# Engineering a nanobody against a RelE/ParE family toxin

A phenylalanine projects from a helix of the target, a type II toxin-antitoxin system RelE/ParE family toxin from Desulfovibrionales. With nearby leucines, it forms a hydrophobic patch bordered by glutamates and arginines.

Target sequence: MAGDDAAWAVGFTRRAEEDLRGIFAFLSENDGPDIAEAILEKFVRARDSLKELPDRGRIPPELQRVNILSYREIQVAPYRVIYQVNKAAREVYIHVVADGRRNFTELLRERLLMPPVSG

Starting nanobody: QVQLVESGGGLVQAGGSLRLSCAASGSIGSWSVIGWYRQAPGKQRELVATIDSDGITSYADSVKGRFTISRDNAKNTVYLQMNSLKPEDTAVYYCRHYVLSSRGLSGYWGQGTQVTVSS

Predicted starting complex, target first:
């Protein structure tokens, strides 16, 4: 299949890496190693799906409402995974991984729309 | 790109001890989680213990107090010290390494090492 040689590179921003580390630590301490490992496996599968279908996610409603159309979302329940596709470079970057029950309007504004904080 | 080599399995009398090693080669990434799994004949594979890059550990209830997972960062090797072994611990033991890097989250399996505990 021609897509295998053209598979997309999928990475995590530094902030998204911190998100994933925090989720794993929390689940390990509060829900046990089986649940924490199972969520890591789901994120591996989600990453693999984006290598094949980078455009599969919807535009986050919180961003669509303010006419920001450059980000997409997939779900790894209960988490929302916010990413951006750079078609010229054939790259996907995951920017946010967070529990979907949080206030995403404020979270996405802070993480995606404000200037980066030093350090 | 990570290759995993398990070692240290073998035959041991009940009440004895073994130390399993999982040596990783290749790119380590910014964060990783290593888990030990075991599978006895006719049973489902079960998680035994995990350790991450920050030293956070978790254990299955069936091995708490008897098994200790540890990490030697200089050798890029994770150990499973198994004390007070019981015939029920007989299984093939596998390590699985989740690696988070700029290329995303990837999971790797080792080939497994047999542990046999005779009564």

Every structure and binding effect described here is computed, not measured. Residues are numbered sequentially along each chain rather than by an antibody scheme.

That phenylalanine, target Phe24, initially meets Trp31 and Val33 of the binder's CDR1 loop. Each round makes substitutions in the working design, the best nanobody so far.

## Round 1

The substitutions are Trp31→Phe, Ser58→Asn and Leu105→Met. Trp31 rests against target Arg21, Phe24 and Leu40, Ser58 against target Pro33, and Leu105 against target Phe12, Leu20, Phe43 and Val44.

Predicted affinity decreases, so the starting design stays. No reliable binding arrangement emerges to explain why, although a smaller ring at 31 may cover the patch less well.

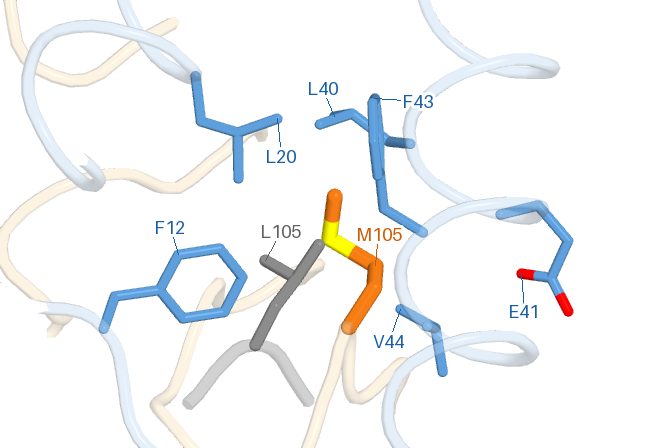
Leu105→Met overlaid on the earlier pose, with the old side chain gray, the new one orange, and target residues including Phe12, Leu20 and Phe43 blue. Dashes in these pictures mark polar contacts in a single prediction; the text goes by what most predictions agree on, which may be fewer bonds.

## Round 2

This round combines Asp54→Tyr, Leu105→Phe and Ser106→Ala. Asp54 forms a salt bridge with target Arg21, Leu105 lies among hydrophobic side chains, and Ser106 hydrogen-bonds to target Arg47.

Computed binding goes up, and all three are kept. Tyr54 leans against target Arg21, Phe105 adds target Leu40 to the leucine's partners, and Ala106 only grazes target Val44. Broader nonpolar contact may outweigh the lost polar interactions, but no substitution can be credited alone.

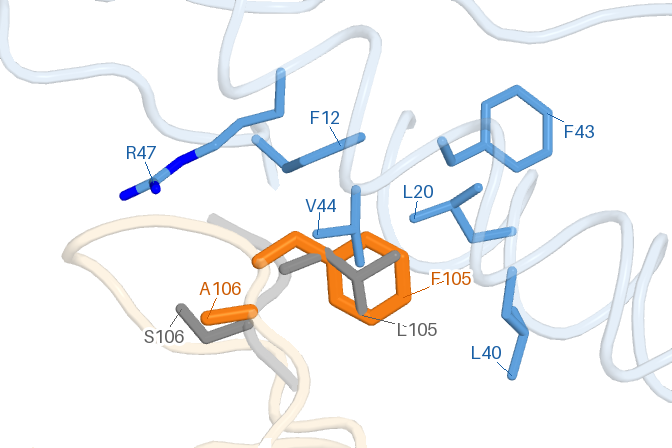
Leu105→Phe and Ser106→Ala beside target Phe12, Leu40, Phe43, Val44 and Arg47.

## Round 3

Next come Leu100→Asn and Gly107→Ala, both in CDR3. Leu100 contacts target Phe12, Glu17 and Leu20, while Gly107 brushes target Val44.

Predicted affinity increases greatly, and the pair enters the working design. Asn100 hydrogen-bonds to target Glu17 and the backbone of target Phe12, while Ala107 remains peripheral. Binder Phe105 gives up target Leu20 and Leu40 but gains a backbone-to-backbone hydrogen bond with target Val10. The target's strand offers polar backbone groups that a leucine side chain cannot satisfy, so pairing with them plausibly explains the gain.

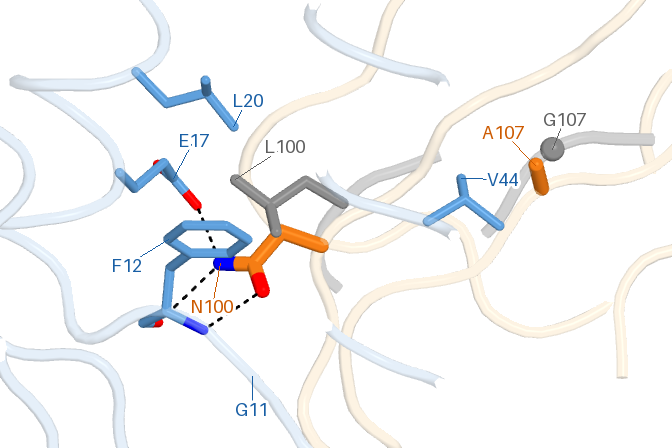
Leu100→Asn and Gly107→Ala with target Gly11, Phe12, Glu17, Leu20 and Val44.

## Round 4

CDR3 receives Tyr98→Arg, Asn100→Tyr and Phe105→Leu. Tyr98 hydrogen-bonds to target Glu37 and Glu41 and lies against target Leu40 and Val44. Asn100 and Phe105 hold the target's strand.

The combination is predicted to be very harmful and is dropped. The variant cannot be placed with confidence. Arginine might suit the glutamates, but the set removes aromatic surfaces and the amide that reached the strand.

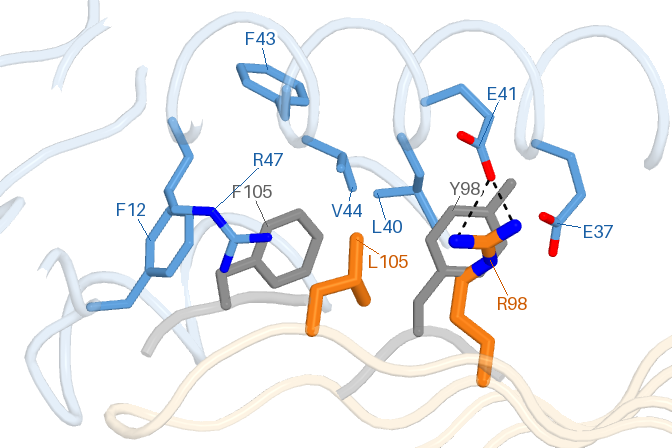
Phe105→Leu and Tyr98→Arg near target Phe12, Glu37, Glu41 and Phe43.

## Round 5

Trp31→Gln, Ser58→Phe and Arg96→Tyr are tested together. Trp31 spans the patch around target Leu20 and Phe24, Ser58 meets target Pro33, and Arg96 forms a salt bridge with target Glu41.

Computed binding goes down sharply, leaving the working design unchanged. Without a dependable model of the complex, lost hydrophobic cover and lost charge pairing are only possible causes.

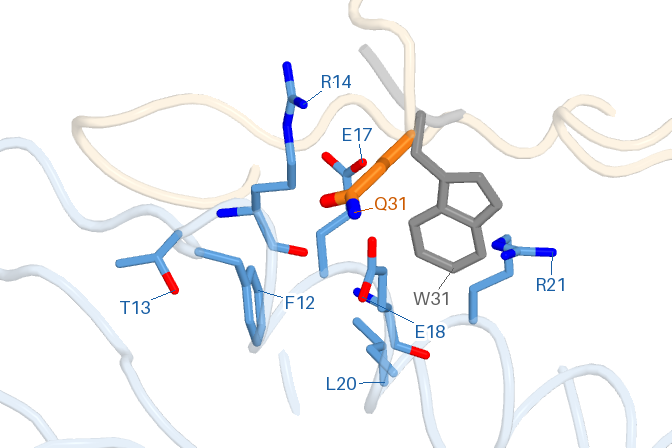
Trp31→Gln overlaid on the earlier pose, near target Glu17, Leu20 and Arg21.

## Round 6

This variant carries Ser30→Trp, Tyr54→Phe and Gly104→Pro. Ser30 hydrogen-bonds to target Glu17, Tyr54 contacts target Arg21, and Gly104 skims target Val10 and Gly11.

Predicted affinity decreases steeply, and the variant is set aside. Its placement is uncertain. Proline could distort the loop beside the target's strand, or tryptophan could crowd a polar site.

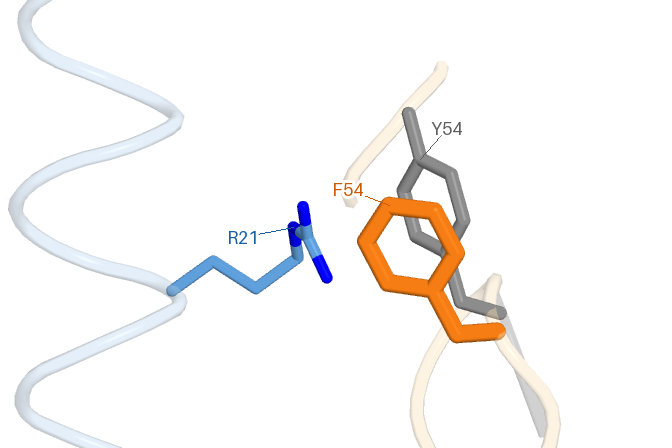
Tyr54→Phe overlaid on the earlier pose, beside target Arg21.

## Round 7

Ser30→Gly and Thr50→Ser both trim side chains. Ser30 bonds to target Glu17, and Thr50 just reaches target Phe24.

The pair is predicted to be harmless but brings no clear gain, so it is not kept. Gly30 loses the hydrogen bond, and Ser50 makes only faint contact with target Phe24 and Glu37. The bond from Ser30 therefore seems dispensable.

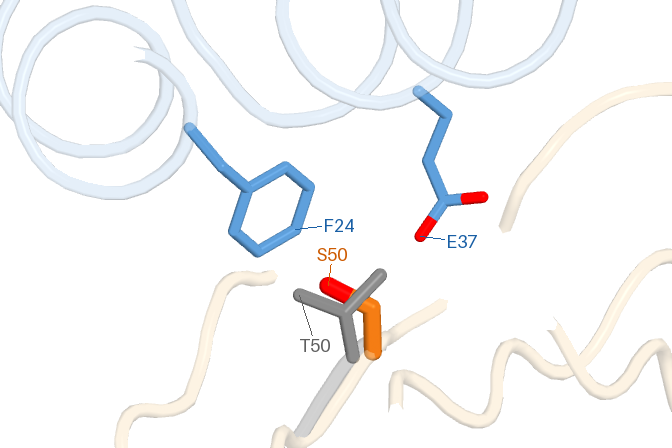
Thr50→Ser with target Phe24 and Glu37.

## Round 8

The substitutions are Ser30→Asn, Ser58→Arg and Tyr98→Leu. Ser30 engages target Glu17, Ser58 target Pro33, and Tyr98 the helix bearing target Glu37 and Glu41.

Computed binding goes down markedly, and the working design stands. The modelled nanobody sits differently: Asn30 still bonds to target Glu17, but Arg58 pairs with target Glu91 and Leu98 meets target Tyr93. These new contacts apparently cannot replace the former arrangement.

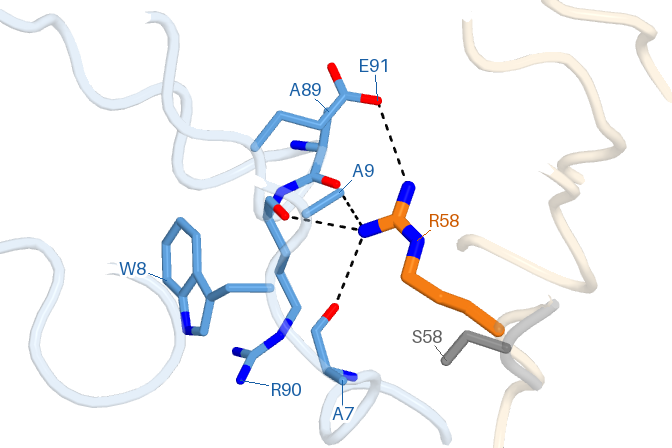
Ser58→Arg with the old binder overlaid on the new pose, near target Ala9, Ala89, Arg90 and Glu91.

## Round 9

Tyr59→Thr accompanies Gly104→Trp and Phe105→Ala. Tyr59 grazes target Pro33, Gly104 skims the target's strand, and the Phe105 ring sits against target Phe12, Phe43 and Val44.

This set is predicted to be strongly harmful and is discarded. No trustworthy complex is obtained. Alanine probably leaves the hydrophobic cluster uncovered, and tryptophan may not fit in place of glycine.

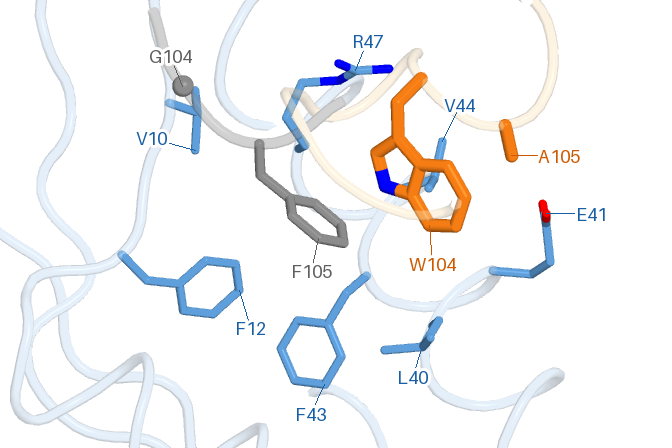
Phe105→Ala and Gly104→Trp overlaid on the earlier pose, near target Val10, Phe12, Phe43 and Val44.

## Round 10

Here Tyr54→Trp joins Ser58→Phe and Tyr98→Asn. Tyr54 contacts target Arg21, Ser58 target Pro33, and Tyr98 target Glu37, Leu40, Glu41 and Val44.

A large decrease in predicted affinity rules the variant out. Its binding geometry is unresolved. Asparagine can donate hydrogen bonds, but it may lack the reach and nonpolar surface of tyrosine.

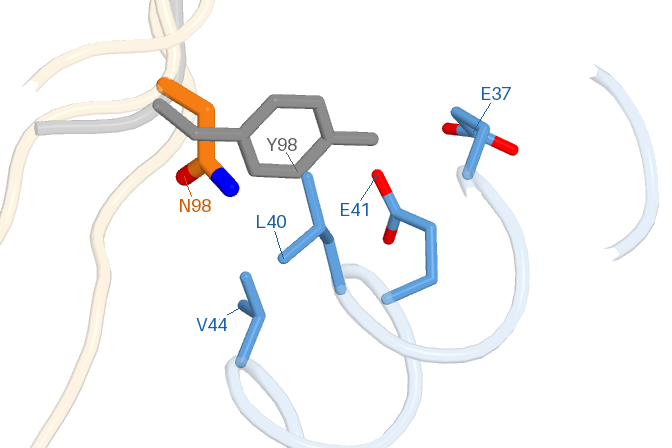
Tyr98→Asn overlaid on the earlier pose, with target Glu37, Leu40, Glu41 and Val44.

## Round 11

Ser58→Asn is paired with Tyr98→Gly. Ser58 adjoins target Pro33, while Tyr98 bridges target Glu37 and Glu41.

Computed binding goes down steeply, and neither is retained. No convincing pose is found. Removing the tyrosine side chain is the likelier cause, though the change at 58 may contribute.

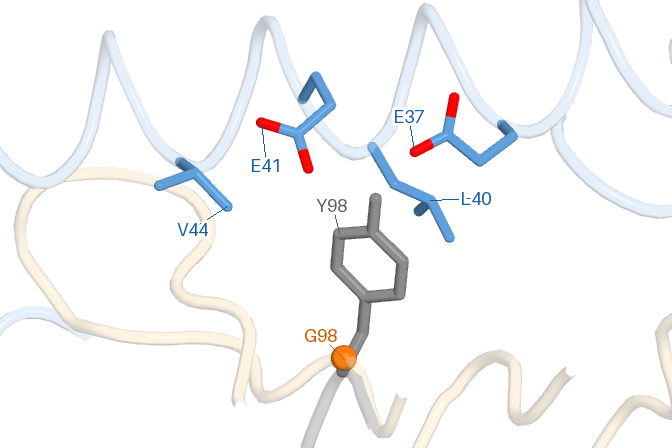
Tyr98→Gly overlaid on the earlier pose, facing target Glu37, Leu40, Glu41 and Val44.

## Round 12

This round tries Tyr59→Asp and Phe105→Trp. Tyr59 lightly touches target Pro33, and Phe105 nestles against target Phe12, Phe43 and Val44.

Together they are predicted to be very harmful, so the working design remains. There are no reliable contacts to interpret. The larger indole may fit poorly, or the new charge at 59 may be unfavorable.

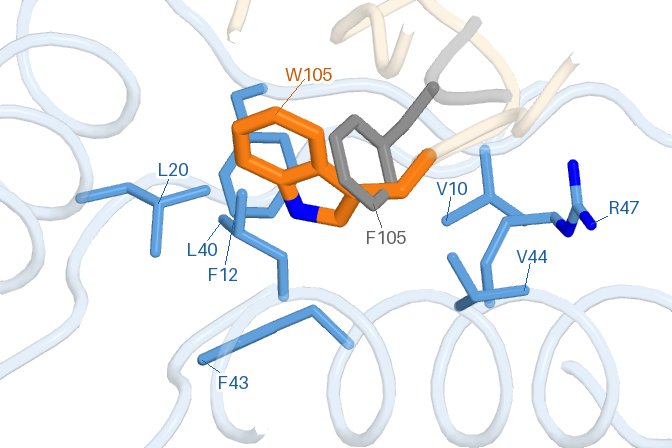
Phe105→Trp overlaid on the earlier pose, among target Phe12, Leu20, Phe43 and Val44.

## Round 13

The variant contains Ile56→Thr, Asn100→Asp and Arg103→Glu. Ile56 brushes target Ala25, Arg103 brushes target Ala9, and Asn100 bonds to target Phe12 and Glu17.

Predicted affinity decreases greatly, and the set is dropped. The complex is poorly defined, but aspartate would exchange a hydrogen-bond donor for a negative charge near target Glu17, a plausible source of repulsion.

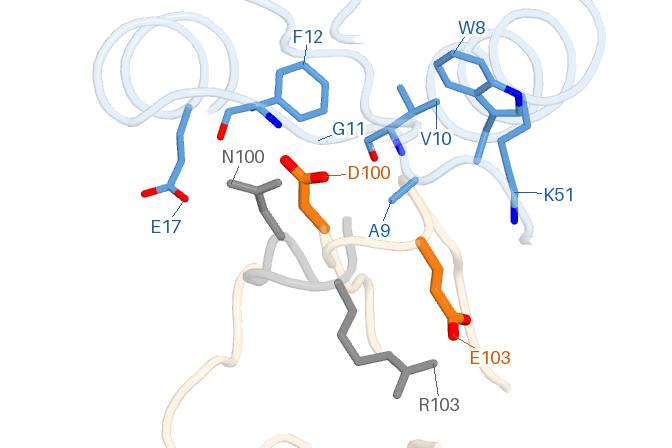
Asn100→Asp and Arg103→Glu overlaid on the earlier pose, near target Ala9, Phe12 and Glu17.

## Round 14

Thr50→Asn, Tyr54→Ile and Phe105→Tyr come next. Thr50 grazes target Phe24, Tyr54 rests on target Arg21, and Phe105 meets target Phe12, Phe43 and Val44.

Computed binding goes down sharply, and none is carried forward. No pose is secure enough to show why. One possibility is the cost of burying a hydroxyl among hydrophobic side chains.

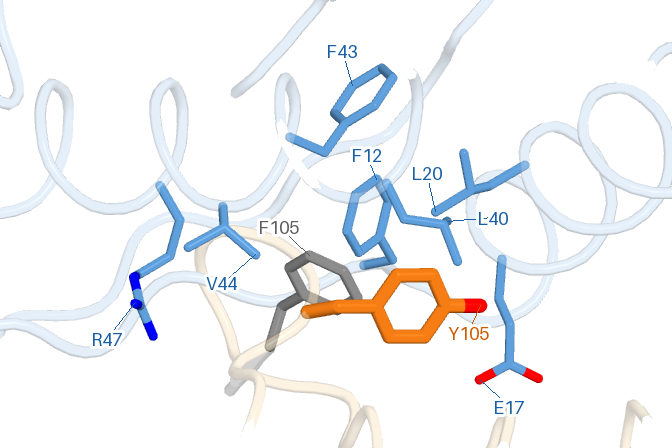
Phe105→Tyr overlaid on the earlier pose, with target Phe12, Leu20, Phe43 and Val44.

## Round 15

The substitutions are Ser32→Asp in CDR1, with Thr50→Ile and Ile56→Val in CDR2. Ser32 has no consistent partner, while Thr50 and Ile56 scarcely reach target Phe24 and Ala25, respectively.

The set is predicted to be helpful and joins the working design. Ile50 fits against target Phe24, Pro33 and Glu37, and Val56 settles onto target Ala25. Binder Ser58 gains a hydrogen bond to the backbone of target Ser28, although binder Trp31 loses target Leu40. Asp32 makes no lasting contact, so a closer CDR2 fit is the likely explanation.

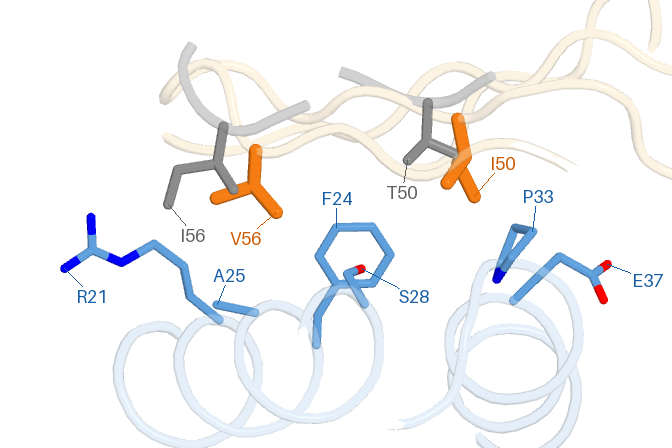
Thr50→Ile and Ile56→Val with target Phe24, Ala25, Ser28, Pro33 and Glu37.

## Round 16

CDR3 receives Asn100→Asp, Arg103→Val and Ala106→Pro. Asn100 bonds to target Phe12 and Glu17, Arg103 grazes target Ala9, and Ala106 grazes target Arg47.

Predicted affinity decreases greatly, and the variant is not kept. Asp100 sits close to the like-charged target Glu17. The Val103 backbone bonds to target Arg47, but binder Phe105 loses its backbone bonds to target Val10 and Arg47 and its contact with target Phe43. Repulsion, perhaps compounded by proline's rigidity, appears to unseat the loop.

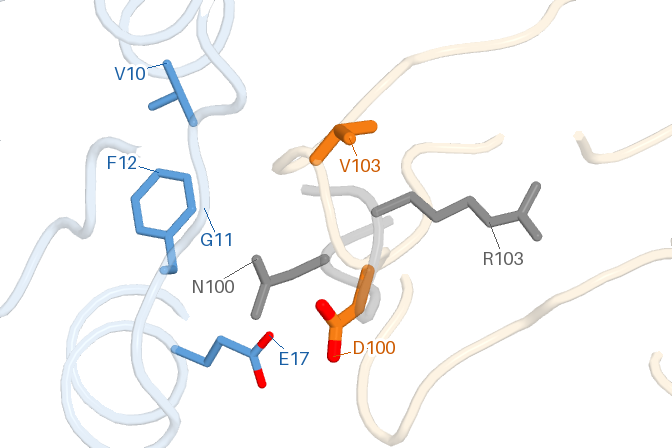
Asn100→Asp and Arg103→Val beside target Val10, Gly11, Phe12 and Glu17.

## The resulting design

The best design is that of round 15, with predicted binding far above the start. It carries Ser32→Asp, Thr50→Ile, Asp54→Tyr, Ile56→Val, Leu100→Asn, Leu105→Phe, Ser106→Ala and Gly107→Ala.

Final sequence: QVQLVESGGGLVQAGGSLRLSCAASGSIGSWDVIGWYRQAPGKQRELVAIIDSYGVTSYADSVKGRFTISRDNAKNTVYLQMNSLKPEDTAVYYCRHYVNSSRGFAAYWGQGTQVTVSS

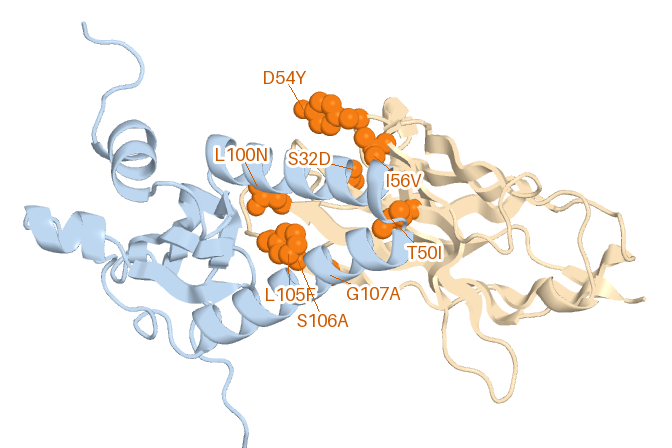
The whole final complex, with the target pale blue, the binder pale orange, and side chains that differ from the start as orange spheres.

## What the target wants from a binder

Because substitutions always come in groups, single-position preferences are inferences. In the binder's CDR3, the predictions favor a neutral amide at 100 for target Glu17 and the strand backbone, and phenylalanine at 105 for target Phe12, Phe43 and Val44. They also favor tyrosine at 98, which bonds to target Glu37 and Glu41 with support from binder Tyr37 and Arg96.

Around target Phe24, they favor nonpolar cover from binder Trp31, Val33 and Ile50, with Tyr54 against target Arg21, Val56 against target Ala25, and a small serine at 58. Binder position 30 appears able to spare its hydrogen bond.

The predictions argue against negative charge at binder position 100, replacing Tyr98 or Phe105, shrinking Trp31, enlarging Ser58, and placing proline beside Phe105.